A tryptophan on a helix marked this site, among hydrophobic side chains and near an exposed β-strand. The target was a TscA family type II toxin-antitoxin system antitoxin from Mammaliicoccus lentus, and the binder was a 117-residue nanobody. All structures and binding outcomes here were computer predictions, not measurements.

Target: MDKHLKMKVSRVTEHLDKVVTNIEDCRTHYNIVTELGVTTEQYLEKVIQYISTSLRNVYFELEHESDDYQVINEVLKVLGTSLENKKESYQVTVLDVDGQHDEIESREQFLCGILEWAFNYIIENIDLEDYTECTS

Starting nanobody: EVQLVESGGGLVQPGGSLRLSCAASGGFTRGGSEGWFRQAPGKEREFVAAIRWSDGSTAYADSVKGRFTISADNSKNTAYLQMNSLKPEDTAVYYCAKENPFREMDWGQGTLVTVSS

Co-folded model of the target and the binder:
């Protein structure tokens, strides 16, 4: 990935980091966003739309066989599916030493998990170190 | 949807070894957690082993600790279950399972392991 594309992805990850940090406890404190006059679901959907648009701009400039292309494509697929498959509740699975545990999440809780996943997936699989001027 | 294909099952004598493989393709193959479960005839499915792809951390059921080892090869999108010192009570259909980004479980079709004298 060339320098200008890495800069665009870095700006996306900075936005995701701010959202994830502000909604880190969204499964337990998700009412914070409702004080802004929109529902938490509406806010999270708008964030997903913005992130998808920004990543799509990078996606169309990437080499189709590159690892970075595949990572961005996978993120875009997950974000798109989360917007298209709108449900009142979601069955999610936790895999641990006690086996499989199923839980029911609201759409807000589900979308929080998607954004958190997207942030971690990008930072774990794309090398952005050259374009991040501030490390936390 | 990811497709999971198990292989390596078969008939083995007590004290023997088998290595099971779970190849993932056609979906979100990177990241998450992957595990092995087993179901003996007439019993409920039980947890065997799990691995988290991000840091390689592992977990095992008490009944298999010290005998079974889970590992992963990210370059092949494949997880392995090395089963040593097999006992007749290890006889079961072994399933691999993988969490997708939506935290839904995808399951393989299973591979039969029979431990018999």
């Amino acid at each position: 990935m060339d320098k200008h594309l890495k800069m665009k992805v870095s700006r996306v990850t900075e936005h995701l980091d701010k959202v994830v940090t502000n909604i880190e406890d969204c499964r337990t404190h998700y009412n914070i966003v409702t004080e802004l006059g929109v529902t938490t679901e509406q806010y999270l959907e708008k964030v997903i739309q913005y992130i998808s648009t920004s990543l799509r701009n990078v996606y169309f400039e990437l080499e189709h066989e590159s690892d970075d292309y595949q990572v961005i494509n996978e993120v875009l697929k997950v974000l798109g599916t989360s917007l298209e498959n709108k449900k009142e509740s979601y069955q999610v699975t936790v895999l641990d030493v006690d086996g499989q545990h199923d839980e029911i999440e609201s759409r807000e809780q589900f979308l929080c998990g998607i954004l958190e996943w997207a942030f971690n997936y990008i930072i774990e699989n794309i090398d952005l170190e050259d374009y991040t001027e501030c490390t936390s | 949807e990811v497709q999971l294909v198990e292989s390596g099952g078969g008939l083995v004598q007590p004290g023997g070894s088998l290595r099971l493989s779970c190849a993932a393709s056609g979906g979100f193959t990177r990241g998450g957690s992957e595990g092995w479960f087993r179901q003996a005839p007439g019993k409920e499915r039980e947890f065997v082993a799990a691995i988290r792809w991000s840091d390689g951390s592992t977990a095992y059921a008490d009944s298999v600790k010290g005998r079974f080892t889970i590992s992963a090869d990210n370059s092949k999108n494949t997880a392995y279950l090395q089963m040593n010192s097999l006992k007749p009570e290890d006889t079961a259909v072994y399933y691999c399972a993988k969490e997708n980004p939506f935290r839904e479980m995808d399951w393989g079709q299973g591979t039969l392991v029979t431990v018999s004298s």

Numbering is sequential along each chain, with no antibody scheme. At the start, the binder's CDR3 placed P101 against that tryptophan, the target's W117, and F102 among nearby helical residues. Mutations always refer to the binder, and their contact partners to the target. Each step was built on the incumbent, the best design up to then.

## Step 1: E104Q/M105L

In CDR3, E104 grazed Q91, while M105 packed on T93 and L95. Following these mutations, the target was predicted to be bound better, and both were kept. Contacts hardly changed, so they left the gain unexplained.

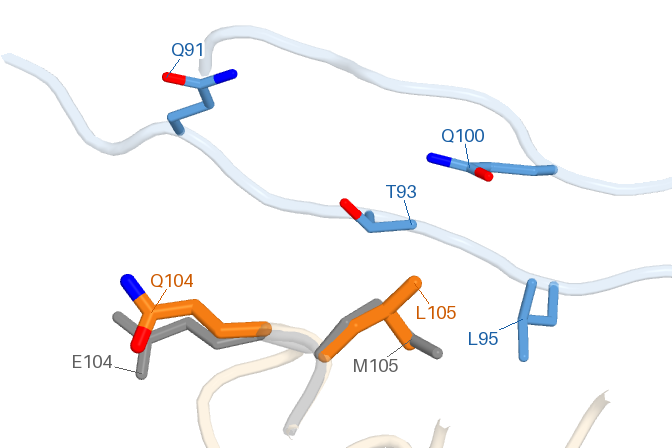
M105L and E104Q near Q91, T93 and L95, with old side chains gray, new ones orange and target residues blue. Throughout, dashed lines are the polar contacts of just the one model drawn; the discussion ignores those that don't recur across predictions.

## Step 2: F28K/R52I

F28 in CDR1 rested on E74 and V78, and R52 in CDR2 had no steady partner. Predicted binding afterwards was about unchanged, so the incumbent stayed. K28 made a salt bridge with D67 and a backbone hydrogen bond to Y121, and I52 met D96. The binder's R30 lost its packing on Y121, so gains and losses may have cancelled.

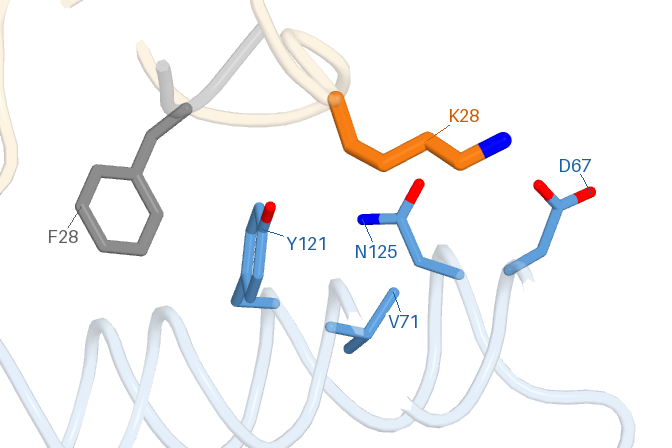
F28K near D67, V71, Y121 and N125, with the old binder laid onto the new pose.

## Step 3: E34M

E34 in CDR1 only brushed L95. The mutation came out as affinity-neutral in the prediction and was not kept. Methionine was equally peripheral, which probably explained the indifference.

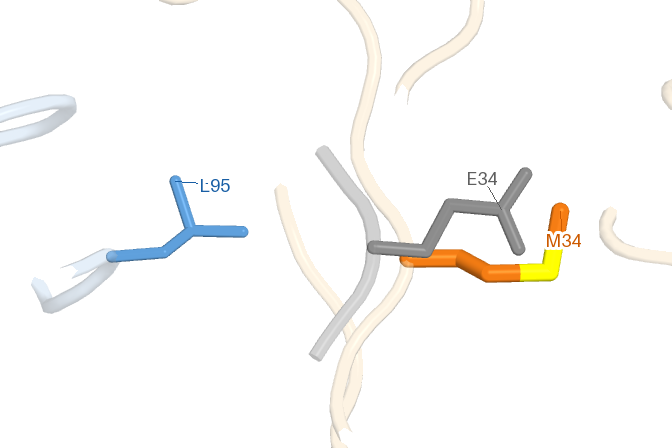
E34M beside L95.

## Step 4: F28K/R30T/G31V/E34M

F28 lay on E74 and V78, and R30 paired with D67 and packed on Y121. G31 had no steady contact, and E34 skimmed L95. By prediction, this variant may well have bound more tightly, and it became the incumbent.

K28 packed on V71, Y121 and N125, T30 hydrogen-bonded to N125, and V31 covered W117, N120 and Y121. M34 stayed marginal, while the binder's Q104 gained a hydrogen bond to the Q91 backbone. Valine covering aromatic surface that glycine had left open was a plausible contributor, though no variant isolated it.

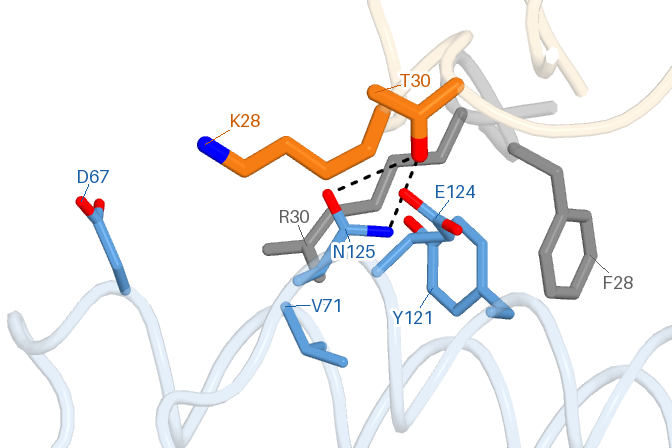
F28K and R30T near D67, Y121 and N125, with the old binder laid onto the new pose.

## Step 5: G27Y/T30Y/V31G/R103W

G27 grazed Y121, T30 bonded to N125, and V31 covered the W117 patch. In CDR3, R103 packed on V92, paired backbones with T93 and formed a salt bridge with E105. In predicted binding, the variant was far inferior to the incumbent. No reliable pose emerged, but losing both the valine and the charge pair could have been costly.

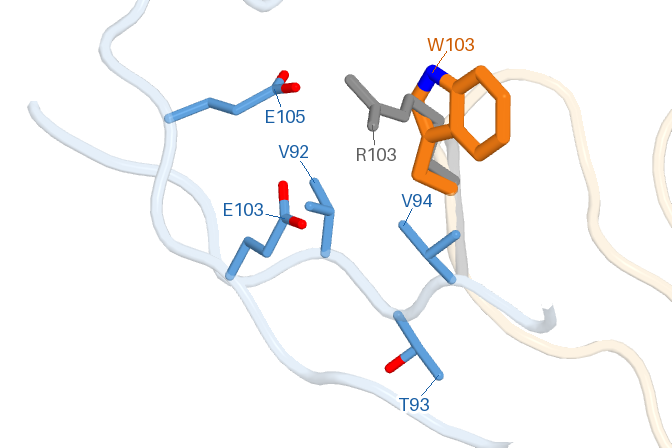
R103W near V92, T93 and E105.

## Step 6: R52I/W53P/S54G/S57R

None of these CDR2 residues had a steady contact. The modelled binder was likely tighter, and all four mutations were carried forward. I52 packed on D96 and V97, and R57 on V97, while P53 and G54 made no lasting contact. Elsewhere, K28 gained a salt bridge to D67 and R103 a hydrogen bond to the F110 backbone, although K28's packing on Y121 and T30's bond to N125 went. Recruiting an idle loop probably helped.

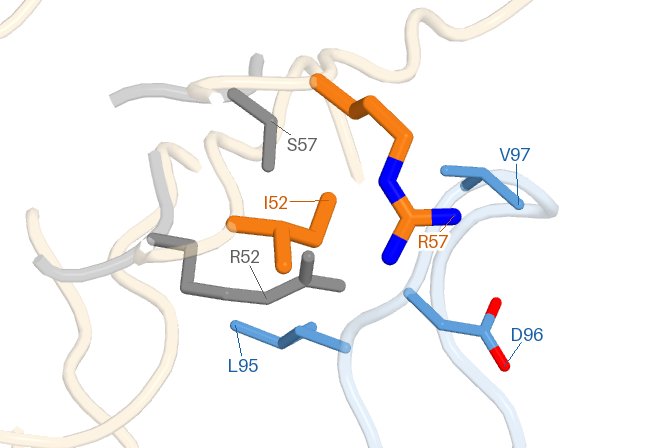
R52I and S57R near L95, D96 and V97.

## Step 7: M34K/P101S/R103Y/L105V

M34 brushed L95, P101 sat on V78 and W117, and L105 on T93 and L95. R103 held its strand contacts and also reached F110 and G113. With these mutations, the target was expected to be bound far worse. The pose was uncertain, though the changes may have stripped CDR3 of both packing and charge pairing.

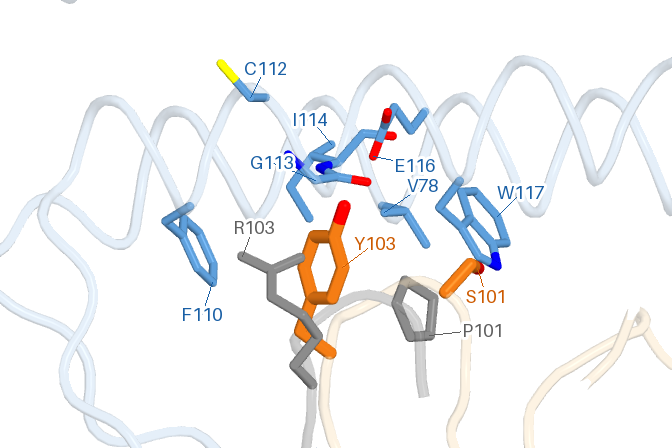
R103Y and P101S near V78, F110 and W117, with the variant laid onto the earlier design's pose.

## Step 8: R103K/L105S

R103 bridged the strands and the F110 helix, and L105 covered T93 and L95. Predicted binding was reduced. Lysine preserved the T93 pairing and E105 salt bridge but missed F110 and G113, while serine lost steady contact altogether. Keeping the positive charge was apparently insufficient when this much packing disappeared.

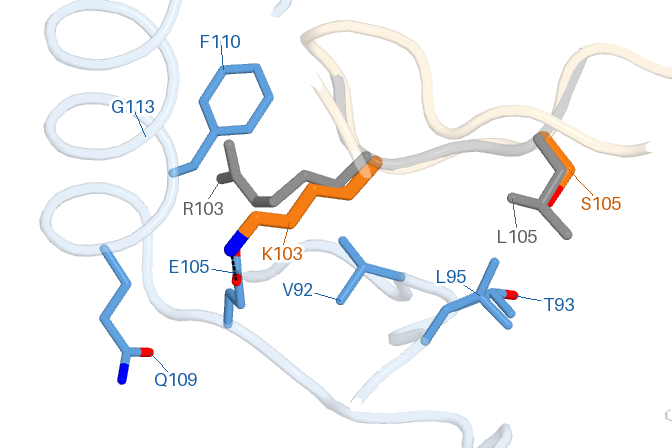
R103K and L105S near T93, L95, E105 and F110.

## Step 9: G35T/R103H

G35 in CDR1 just reached L95, and R103 paired with E105. The prediction classed this pair as strongly affinity-reducing, with no dependable pose. Histidine, shorter and mostly uncharged, was probably a poor partner for E105, but threonine might also have crowded position 35.

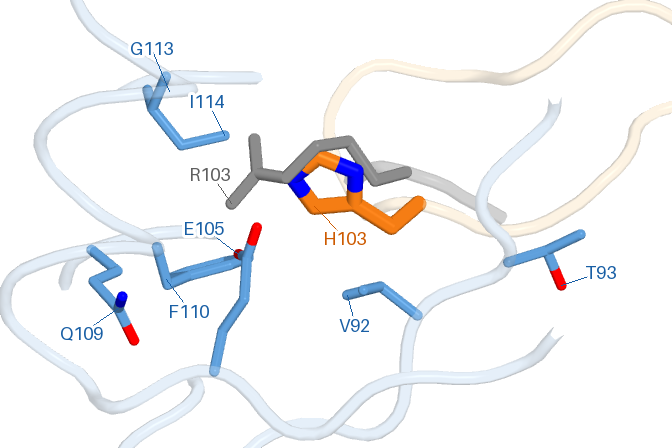
R103H near V92, T93, E105 and F110.

## Step 10: T29I

T29 in CDR1 made a backbone hydrogen bond to N125. Taken alone, this mutation was predicted to tighten binding, and it was kept. I29 itself had no steady contact. Its neighbour T30 regained the bond to N125 and packed on it, and K28 returned to Y121 while giving up packing on D67 and V71. R103 lost its bond to F110. The benefit therefore seemed indirect, perhaps through loop shape.

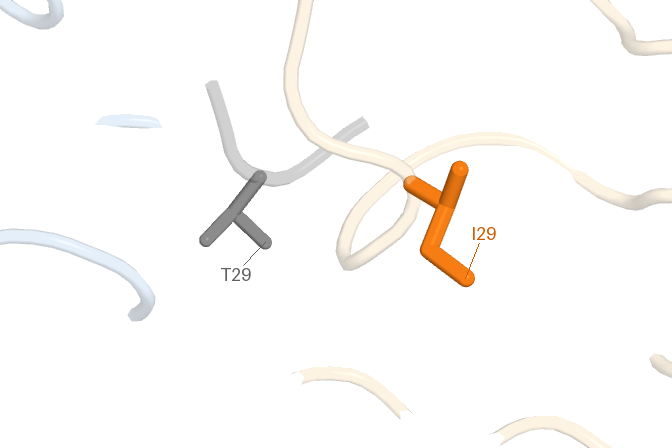
T29I, with the old binder laid onto the new pose and no target residue close enough to draw.

## Step 11: K28F/I52R/R57S/Q104E

These mutations restored starting residues. K28 engaged D67, Y121 and N125, I52 and R57 shared V97, and Q104 bonded to the Q91 backbone. The result was computed to be a far inferior binder. F28 still packed on V71, Y121 and N125 but could not form the salt bridge, and the other three lost steady contact. The cost was plausibly spread over all three loops.

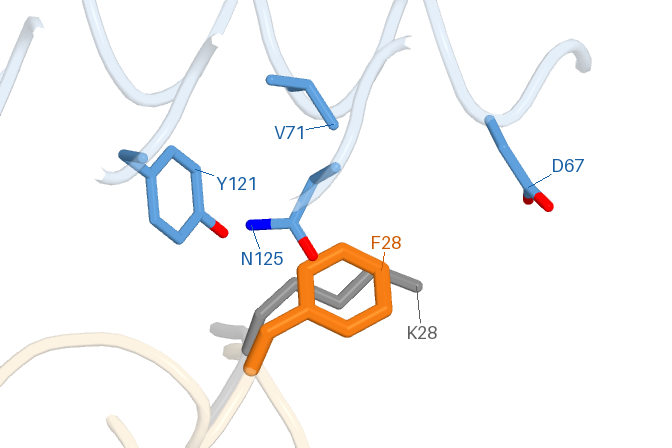
K28F near D67, V71, Y121 and N125.

## Step 12: S33P/R103N

S33 in CDR1 packed on L95 and hydrogen-bonded to its backbone, while R103 engaged V92, T93 and E105. The modelled binder was likely much looser. P33 kept the packing without the hydrogen bond, and N103 kept V92 and T93 without the salt bridge. This suggested that the polar links mattered beyond mere contact.

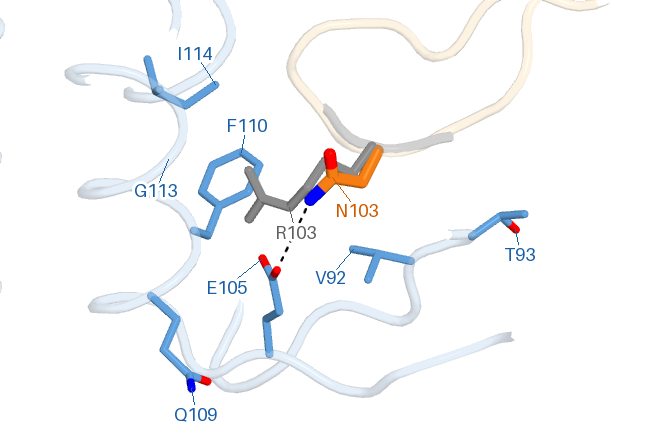
R103N near V92, T93 and E105.

## Step 13: V31I/G35K/F102V/L105I

V31 covered W117, N120, Y121 and E124, G35 grazed L95, and L105 lay on T93 and L95. F102 nestled among V78, T81, F110 and I114. After these mutations, the target was predicted to be bound far worse, with no trustworthy pose. Valine may have underfilled the phenylalanine's pocket, or lysine may not have fitted at 35.

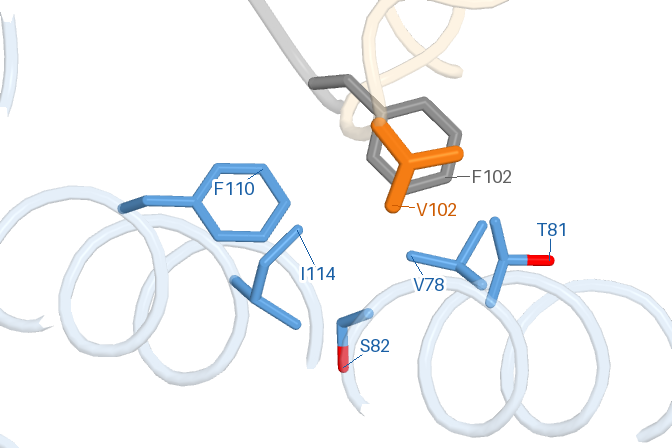
F102V among V78, T81, F110 and I114.

## Step 14: K28L/S33D

K28 held D67, Y121 and N125, and S33 bonded to the L95 backbone. Computed binding fell sharply. L28 touched only Q70, D33 scarcely reached L95, and the binder's T30 and V31 each lost some packing. CDR1 appeared to have loosened at both ends, with aspartate an unlikely match for a leucine surface.

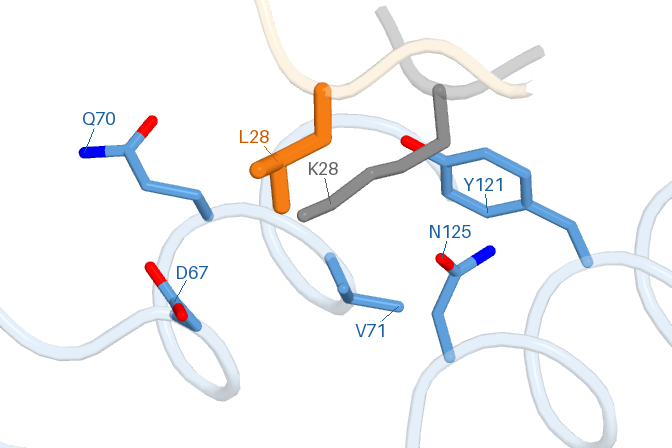
K28L near D67, Q70, Y121 and N125.

## Step 15: T30S/S33A/M34V/F102Y

T30 bonded to and packed on N125, S33 did likewise with L95, M34 was peripheral, and F102 filled its pocket. This set was predicted to be affinity-reducing. S30 kept only the hydrogen bond and A33 only the packing, V34 stayed peripheral, and K28 lost its salt bridge. Y102 retained all its pocket partners, so the loss may have come from CDR1, though burying a hydroxyl could also have hurt.

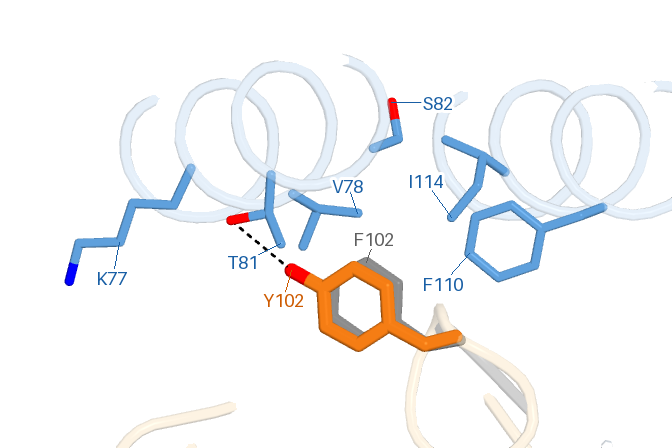
F102Y among V78, T81, F110 and I114.

## Step 16: T30V

T30 hydrogen-bonded to N125 and packed against it. On its own, this mutation was expected to weaken binding. V30 shifted to E124, and the K28–D67, V31–W117 and I52–V97 contacts went, although R103 regained F110. Valine is nearly threonine's shape, so the missing hydroxyl was the likely cause.

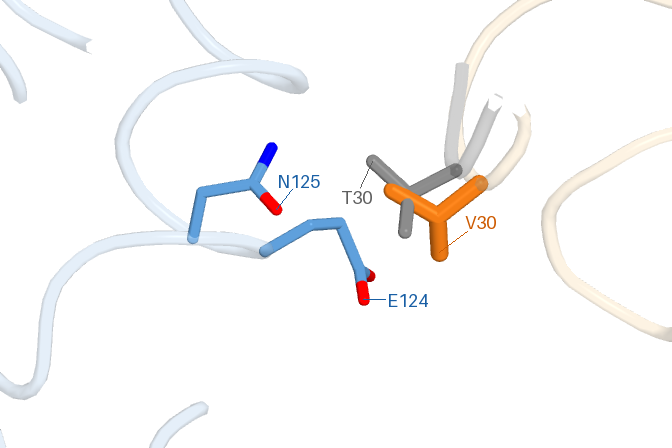
T30V near E124 and N125.

## Step 17: G27A/S33E/E99D/F102M

G27 skimmed Y121, S33 and CDR3's E99 both bonded to the L95 backbone, and F102 occupied its pocket. For predicted binding, this variant ranked far below the incumbent. No pose was convincing, but altering both L95 partners and removing the aromatic ring could have undermined the core.

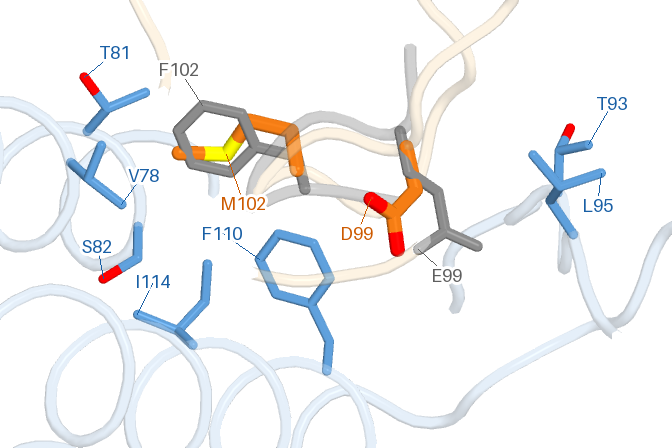
F102M and E99D near V78, L95, F110 and I114.

## The resulting design

The best design came from step 10 and carried the mutations of steps 1, 4, 6 and 10. It was predicted to bind far better than the start, with a confidently modelled interface.

Final nanobody: EVQLVESGGGLVQPGGSLRLSCAASGGKITVGSMGWFRQAPGKEREFVAAIIPGDGRTAYADSVKGRFTISADNSKNTAYLQMNSLKPEDTAVYYCAKENPFRQLDWGQGTLVTVSS

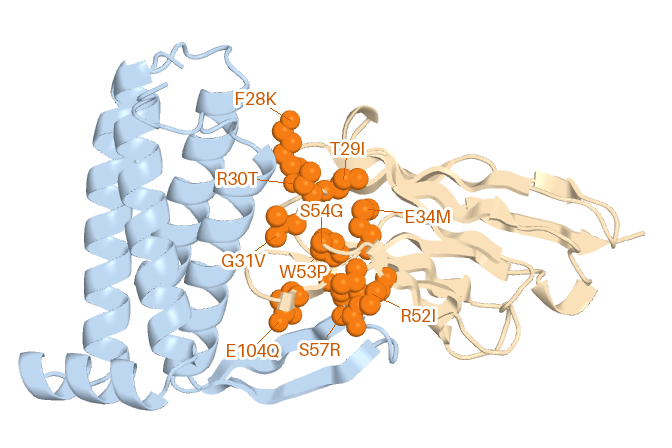
The final complex, with the target pale blue, the binder pale orange and side chains differing from the start as orange spheres.

The predictions favored a hydrophobic centre with specific polar links around it. In CDR3, that meant P101 on V78 and W117, phenylalanine at 102 in the V78/T81/F110/I114 pocket, and arginine at 103 facing the target's E105. Along the strand, they favored serine at 33 and glutamate at 99 for the L95 backbone, glutamine at 104 for Q91, and leucine at 105 for packing. In CDR1, they favored lysine at 28 near D67, isoleucine at 29, a hydroxyl-bearing threonine at 30 for N125, and valine at 31 over W117 and Y121. I52 and R57 covered V97, alongside framework contacts from F37 and F47 near L95 and G99.

The predictions argued against removing the hydroxyl at 30, replacing S33, F102 or R103, shrinking L105, or enlarging G35. Only the preferences at 29 and 30 rested on single mutations, so the others remained inferences from combined changes and modelled contacts.